User: A tyrosine sits among leucines and phenylalanines at this site on orotidine 5'-phosphate decarboxylase, from an unclassified Candidatus Omnitrophota organism. The binder is a 70-residue minibinder.

Target: MSKPWDKLIVALDLTSQRKINEVVNSLSPKVGKFKVGLIAYTKFGPKIINWVKEKKAEVFLDFKLFDIPHTMAETAKAFVDLEVWAFTVHLRAGRQSLKVLKEAVLKEAALKKKKVPLIIGITELTSQETCLKNVLNLAKVANKSNLDGVVCSVWEAKRIKDEFDLITITPGIRKDRGRDDQKRTAAVSDALENKVDYFVAGRPIIKAKDYLKAAEDLLNPKNARFAGIFCPKGCR

Starting binder: MSDDIYDKRYYRIMRSQAATLKEEIKALLDSDDPEDREELKEILKLFAKIMKLIQKAMRRRKLEKRKKKS

In silico complex, binder last:
Amino acid sequence: MSKPWDKLIVALDLTSQRKINEVVNSLSPKVGKFKVGLIAYTKFGPKIINWVKEKKAEVFLDFKLFDIPHTMAETAKAFVDLEVWAFTVHLRAGRQSLKVLKEAVLKEAALKKKKVPLIIGITELTSQETCLKNVLNLAKVANKSNLDGVVCSVWEAKRIKDEFDLITITPGIRKDRGRDDQKRTAAVSDALENKVDYFVAGRPIIKAKDYLKAAEDLLNPKNARFAGIFCPKGCR
Amino acid sequence: MSDDIYDKRYYRIMRSQAATLKEEIKALLDSDDPEDREELKEILKLFAKIMKLIQKAMRRRKLEKRKKKS
């Protein structure tokens, strides 16, 4: 079985320029997408985006935008200028704010003759006792807001894909099952079975001695499944 | 050179995302990795510097509005 390189997003949760360049240089022939969060952006600003794009890779900005509608829209227009592949917005902003943001992004991209970045919805409930019903309700908000996708766990992705035409991006992919505090993690084989579009890995790769080897090991479809049929209990 | 990292677009983003950045910093505080702790020290210093620059810019805008009003 071939490794699903095109689905892997590698998180650049680093503050060393040398390490960032080492990771991107080591992986970019096979990894096409890198996630940039606020920690790295605080230090490097737009430069980290340029370093990734110089290697012909795409940037997923994970800033989790949440602000008053005008500020969110203006910030999202800046992401068009930066030519990012996708960025995250918090679903708490609500349907009307998110539709205004989407319209502003579409207009800015047309005006600047640039690609429209994907807009991916997130919620802060993903790390807690989230039940499937709540996640599906939030996916409905994303869909009605004309967003392109959502961040979800592997275990929610199939249900979201069954009901909505949304891109699914899942964090927490591991080679093997971790400790109890990592209850929402999954193997690559779980993600493929649940029809996940993209999955994110950070520390298992960026903290390894050999970045490419770590990514290859993570993507092995023969990695044992985590017995992960369950959403967290306590759905309401 | 350093001015490129601190343009108007950068500061607008950082002002909007200060609360989210604080939460991401908190996640690093829970890490046992010594490398994460060293990175955290550097990020905390940079965050404090950026917040001071944002506050200074906001005070300057308030003064300019008062002069125009007067």

What do the outcomes rest on?

Advisor: Every structure is predicted, and every verdict on binding comes from scoring those modelled interfaces, with nothing measured. Mutations are always in the binder, and each mutant is compared with the working design, the best so far.

User: What happens with phenylalanine in place of Tyr10, proline in place of Ser16 and glycine in place of Asp33?

Advisor: Computed binding goes down, and the mutant cannot be placed reliably. Tyr10 lies against target Tyr41, Thr42 and Gly45, hydrogen-bonding to Thr42's backbone, and phenylalanine lacks its hydroxyl. Proline may bend the first helix while losing Ser16's bond to target Asp67, and glycine cannot pair with target Arg203.

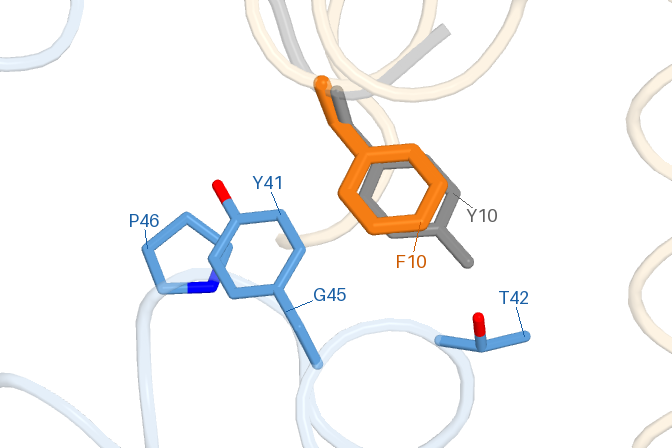
Phenylalanine (orange) in place of Tyr10 (gray), near target Tyr41, Thr42 and Gly45 (blue). The close-ups each come from a single predicted structure, whose polar contacts are dashed; the text goes by what most predictions agree on, which may be fewer bonds.

User: Methionine in place of Gln17, isoleucine in place of Glu24 and proline in place of Asp36?

Advisor: This mutant is predicted to bind far worse. Gln17 touches target Leu38, Glu24 bonds to that residue's backbone and pairs with target Lys64, and Asp36 pairs with target Arg203 and Lys207. The new arrangement is uncertain, but none of the replacements can supply those polar links.

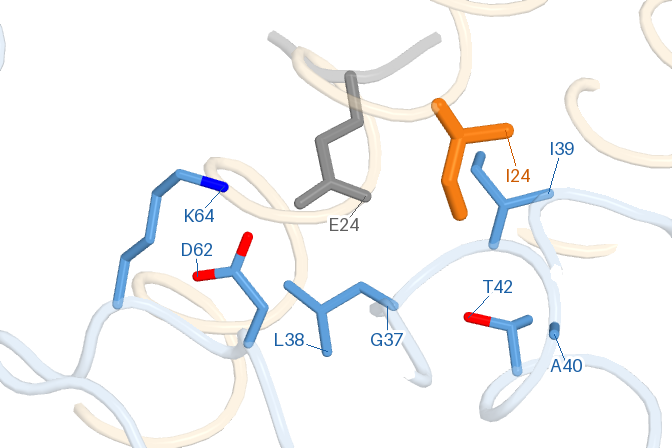
Isoleucine in place of Glu24, overlaid on the earlier pose near target Leu38, Ile39 and Lys64.

User: Leucine in place of Met14 and phenylalanine in place of Asp36?

Advisor: The pair comes out far behind in the prediction, without a dependable pose. Branched leucine may fit target Tyr41 and Thr42 less well than flexible methionine, and phenylalanine removes the acid facing target Arg203 and Lys207.

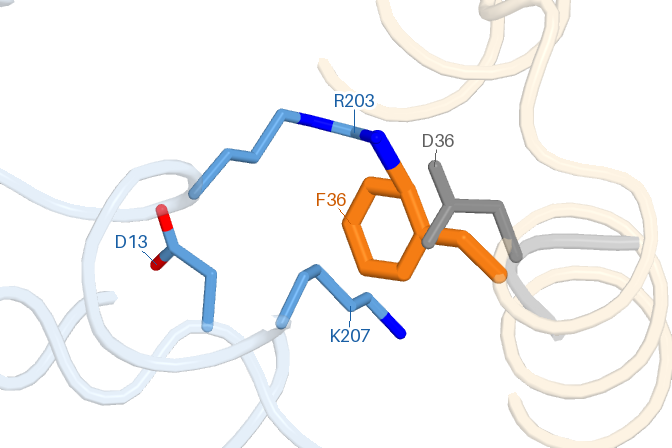
Phenylalanine in place of Asp36, near target Arg203 and Lys207.

User: Aspartate in place of Glu23, phenylalanine in place of Glu42 and serine in place of Ile43?

Advisor: By the score, this is far inferior. Glu23 has no lasting contact, so the second helix is the likelier cause: Glu42 forms a salt bridge with target Lys43, and Ile43 covers target Thr15 and Ile39. Charge and hydrophobic bulk go together, and no clear pose emerges.

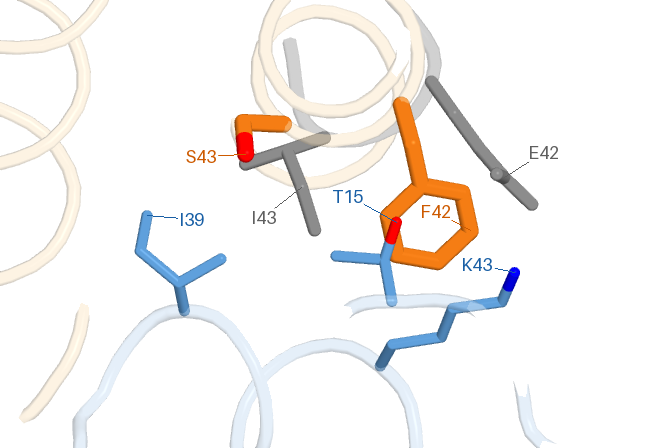
Phenylalanine in place of Glu42 and serine in place of Ile43, overlaid on the earlier pose near target Thr15, Ile39 and Lys43.

User: Glycine in place of Tyr10 and phenylalanine in place of Leu46?

Advisor: Computed binding goes down sharply, leaving the placement uncertain. Glycine strips away the ring beside target Tyr41 and may loosen the helix. Phenylalanine could be too large where Leu46 meets target Thr42 and Lys43.

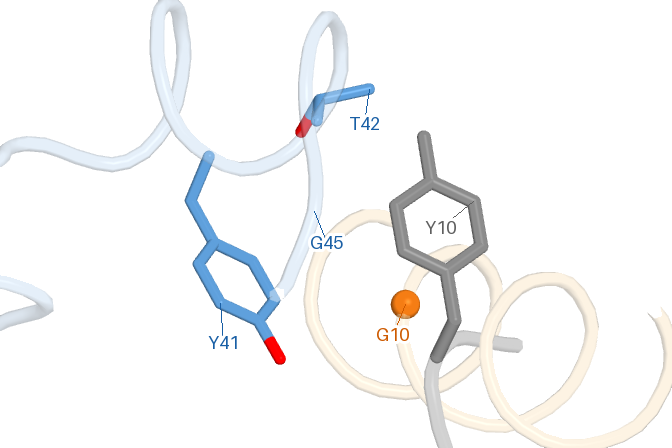
Glycine in place of Tyr10, near target Tyr41, Thr42 and Gly45.

User: Glutamate in place of Ile5, isoleucine in place of Gln17 and methionine in place of Glu24?

Advisor: The prediction puts this far behind, with no trustworthy pose. Charge arrives where Ile5 rests against target Phe44 and Gly45, while Gln17 and Glu24 again turn nonpolar. The surface around target Leu38 looks greasy, but its backbone probably needs polar partners.

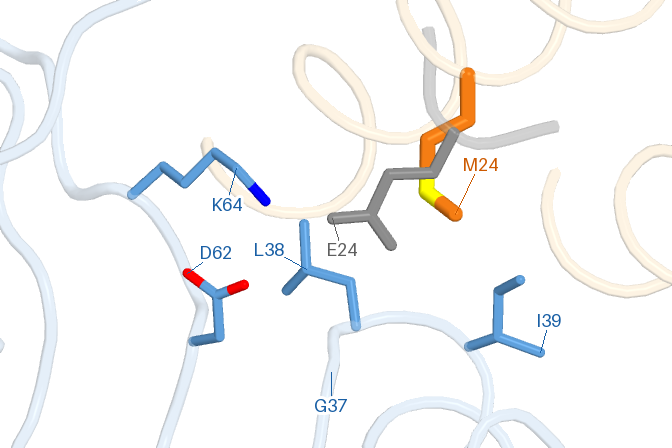
Methionine in place of Glu24, near target Leu38, Ile39 and Lys64.

User: Glutamate in place of Asp4, alanine in place of Arg9 and valine in place of Ile13?

Advisor: Computed binding goes up, and this becomes the working design. Position 4 stays clear of the target. Arg9 reaches target Ala78 and Leu82, whereas alanine only grazes Ala78. Valine keeps target Tyr41 and Phe63 and adds Phe79. Binder Gln17 gains hydrogen bonds to the backbone of target Lys64 and Phe66, and Ile25 meets target Ile39, though Glu42 loses its salt bridge. Smaller side chains may let the helix seat better, but no single mutation can be credited.

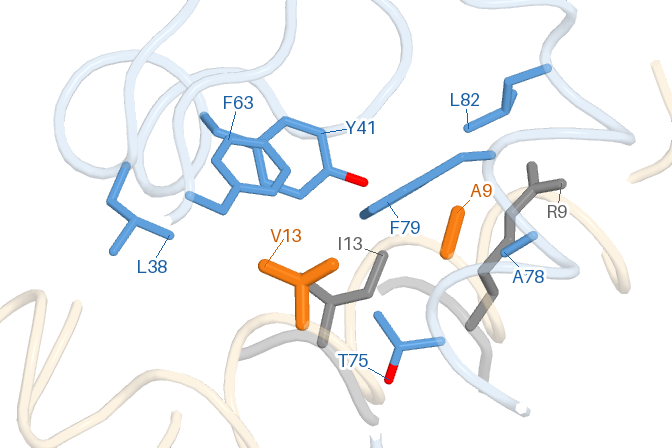
Valine in place of Ile13 and alanine in place of Arg9, near target Tyr41, Phe63, Ala78 and Phe79.

User: Arginine in place of Tyr6, glutamine in place of Glu39 and glutamate in place of Lys49?

Advisor: This mutant is superior by the score and is carried forward. Positions 6 and 49 make no lasting contact before or after. Glutamine gives up Glu39's salt bridge to target Lys43 and bonds to the backbone of target Thr15, perhaps because an amide can donate hydrogen bonds as well as accept them. Binder Glu42 now engages target Thr15 and Lys43, and Arg12 reaches target Thr71, while Ile25's contact fades.

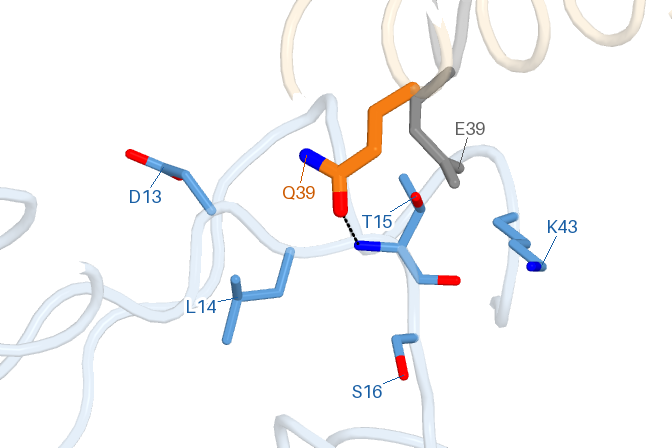
Glutamine in place of Glu39, near target Thr15 and Lys43.

User: Threonine in place of Tyr10, methionine in place of Ile25 and histidine in place of Ile43?

Advisor: Predicted binding is much worse, and the pose is unresolved. Ile25 only brushes target Ile39, so the others seem more consequential. Threonine probably cannot span Tyr10's footprint, and histidine brings polarity where Ile43 covers target Thr15, Ile39 and Thr42.

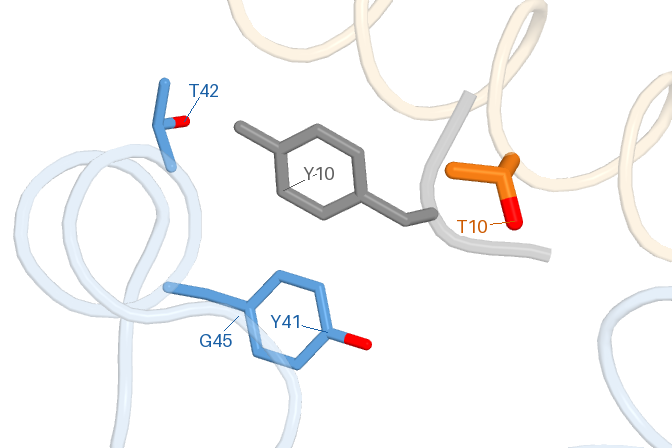
Threonine in place of Tyr10, near target Tyr41, Thr42 and Gly45.

User: Tryptophan in place of Gln17, phenylalanine in place of Leu28 and arginine in place of Gln39?

Advisor: It comes out far behind in the prediction. Gln17 bonds to the backbone of target Phe63, Lys64 and Phe66, and Gln39 to that of target Thr15. Bulkier residues probably disrupt both, while Leu28 has just a faint contact to lose. No reliable pose is available to check this.

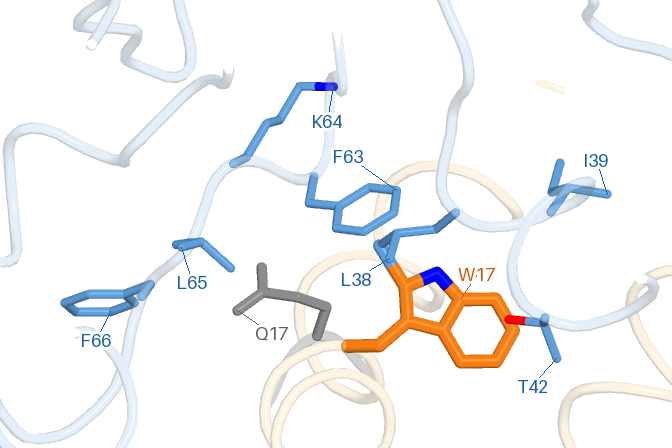
Tryptophan in place of Gln17, near target Phe63, Lys64, Leu65 and Phe66.

User: Tryptophan in place of Leu28 and glutamine in place of Asp33?

Advisor: Computed binding goes down steeply, with no settled placement. Neutral glutamine cannot keep Asp33's salt bridge, now with target Lys207. Leu28 only skims target Ile39, but tryptophan might crowd that spot or the binder's own helices.

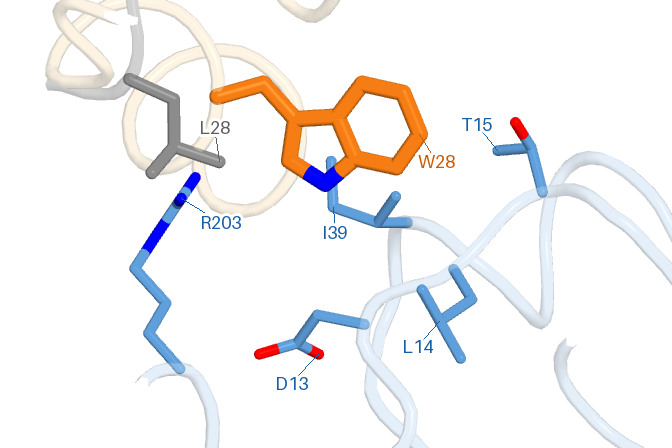
Tryptophan in place of Leu28, overlaid on the earlier pose near target Thr15, Ile39 and Arg203.

User: Glutamate in place of Val13 and leucine in place of Ser16?

Advisor: The mutant is far inferior by the score, and its pose is doubtful. Glutamate would push a charge among the rings of target Tyr41, Phe63 and Phe79, while leucine cannot make serine's hydrogen bond to target Asp67.

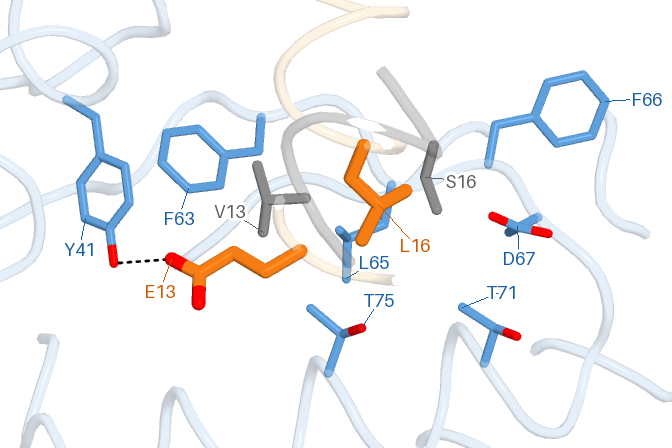
Glutamate in place of Val13 and leucine in place of Ser16, near target Tyr41, Phe63 and Asp67.

User: Tryptophan in place of Arg15, serine in place of Leu28 and glutamate in place of Gln39?

Advisor: This is predicted to bind much worse, with no convincing pose. Arg15 and Leu28 only graze target Thr71 and Ile39, respectively. Glutamate may alter the bond to target Thr15, yet the starting design accommodates it, so the contacts leave the size of this loss unexplained.

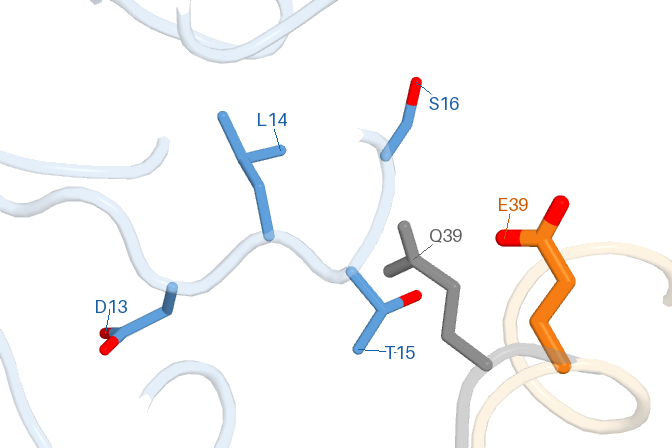
Glutamate in place of Gln39, overlaid on the earlier pose near target Leu14 and Thr15.

User: Arginine in place of Tyr10, valine in place of Leu28 and leucine in place of Phe47?

Advisor: Computed binding goes down a long way, and the docking is uncertain. Flexible, charged arginine seems a poor substitute for the ring against target Tyr41. Leu28 and Phe47 have little or no target contact, though shrinking them could unsettle the binder's fold.

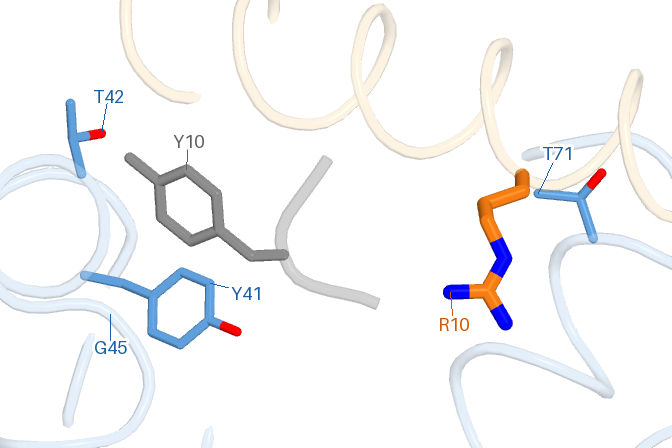
Arginine in place of Tyr10, overlaid on the earlier pose near target Tyr41, Thr42 and Gly45.

User: Alanine in place of Met14, lysine in place of Leu21 and glycine in place of Glu35?

Advisor: These come out well behind in the prediction, without a credible pose. Alanine probably leaves a gap at target Thr42, and lysine sets a charge against hydrophobic target Leu38. Glycine also removes an acid lightly touching target Lys19 and Lys207.

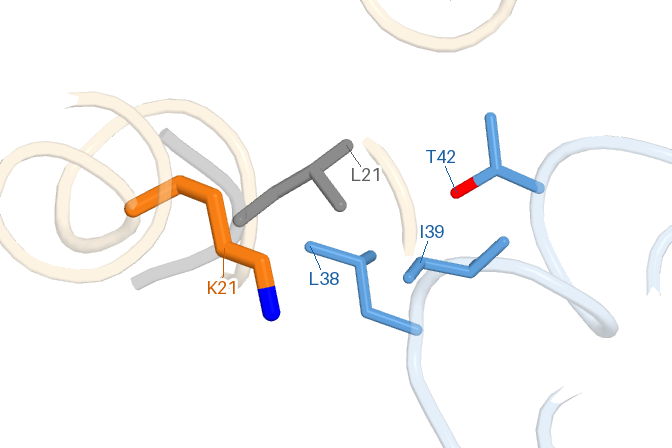
Lysine in place of Leu21, near target Leu38, Ile39 and Thr42.

User: Glutamate in place of Asp33, lysine in place of Ile43 and arginine in place of Ile50?

Advisor: The score rates this far inferior, and its placement is unclear. Glutamate keeps the charge facing target Lys207, though with longer reach. The likelier trouble is positive charge where Ile43 covers target Ile39 and Ile50 brushes target Thr42, close to the target's own Lys43.

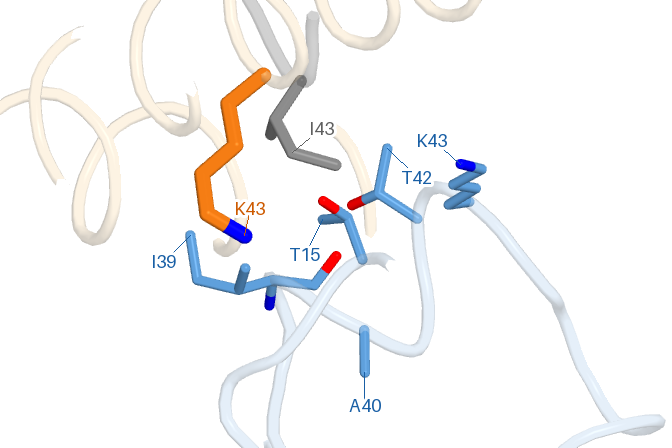
Lysine in place of Ile43, overlaid on the earlier pose near target Ile39, Thr42 and Lys43.

User: Valine in place of Thr20 and glutamate in place of Ala27?

Advisor: The mutant is predicted to bind better and becomes the working design. Valine swaps a hydroxyl for a methyl, keeping target Leu38 and adding Lys64. Glutamate just reaches target Arg203, where alanine has no lasting contact. Binder Glu24 gains target Gly37, while Val13 loses target Phe79 and Gln17 loses target Leu38. Better nonpolar packing and charge attraction could both contribute.

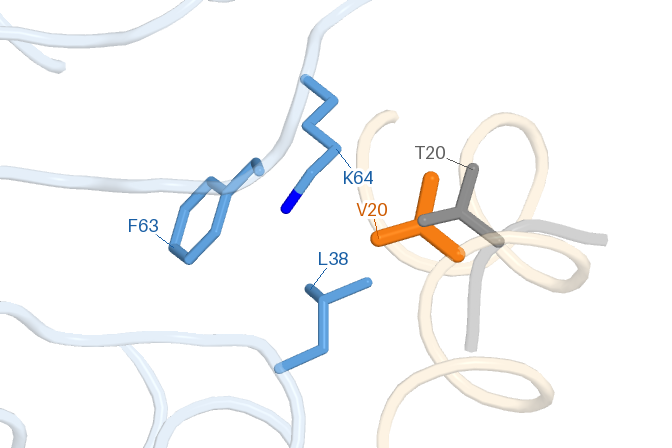
Valine in place of Thr20, near target Leu38, Phe63 and Lys64.

User: Isoleucine in place of Arg12 and phenylalanine in place of Glu23?

Advisor: Computed binding goes down heavily. Arg12 lies along target Thr71 and Glu74, but shorter isoleucine only grazes Thr71 and Thr75. Position 23 remains out of contact. Binder Ile5 leaves target Phe44 and Lys47, Ser16 sits less snugly against target Asp67, and Glu24 approaches the like charge of target Asp62. These costs apparently outweigh new contacts from Gln17 and Glu27 to target Leu38 and Arg203.

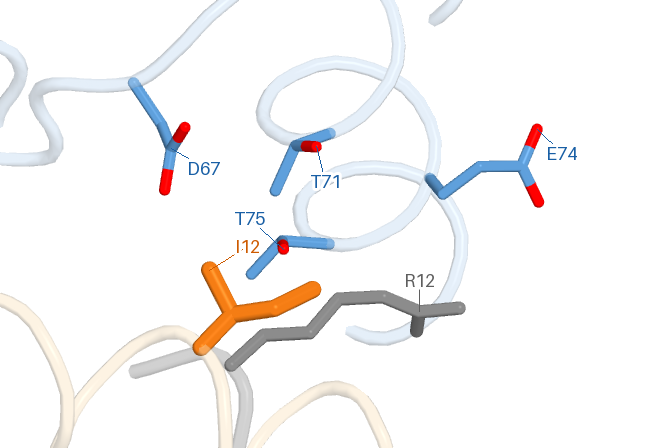
Isoleucine in place of Arg12, near target Thr71, Glu74 and Thr75.

User: Which design is best overall, and what does this target want?

Advisor: The best carries Glu4, Arg6, Ala9, Val13, Val20, Glu27, Gln39 and Glu49. It has a confidently modelled interface and is predicted to bind far better than the start.

Final binder: MSDEIRDKAYYRVMRSQAAVLKEEIKELLDSDDPEDREQLKEILKLFAEIMKLIQKAMRRRKLEKRKKKS

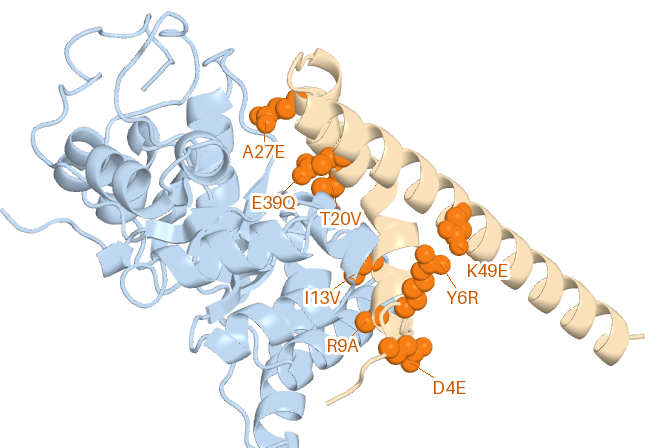
The final complex, with the target pale blue, the binder pale orange and side chains that differ from the start as orange spheres.

The predictions favor a hydrophobic center: binder Tyr10 and a compact Val13 against target Tyr41, Val20 and Leu21 against target Leu38, and Met14, Ile43 and Leu46 around target Thr42, with Ile5 on target Phe44.

They also favor well-placed polar groups: binder Gln17, Glu24 and Gln39 for the target's backbone, Ser16 for target Asp67, and a long Arg12 beside target Glu74. Acids at binder positions 33, 35, 36 and 42 meet target Lys19, Lys43, Arg203 and Lys207.

Since the mutations come in groups, each preference is an inference. On that evidence, avoid replacing Tyr10, putting charge in the hydrophobic center, making the backbone-bonding residues bulky or greasy, or removing the acids that face the target's basic patch.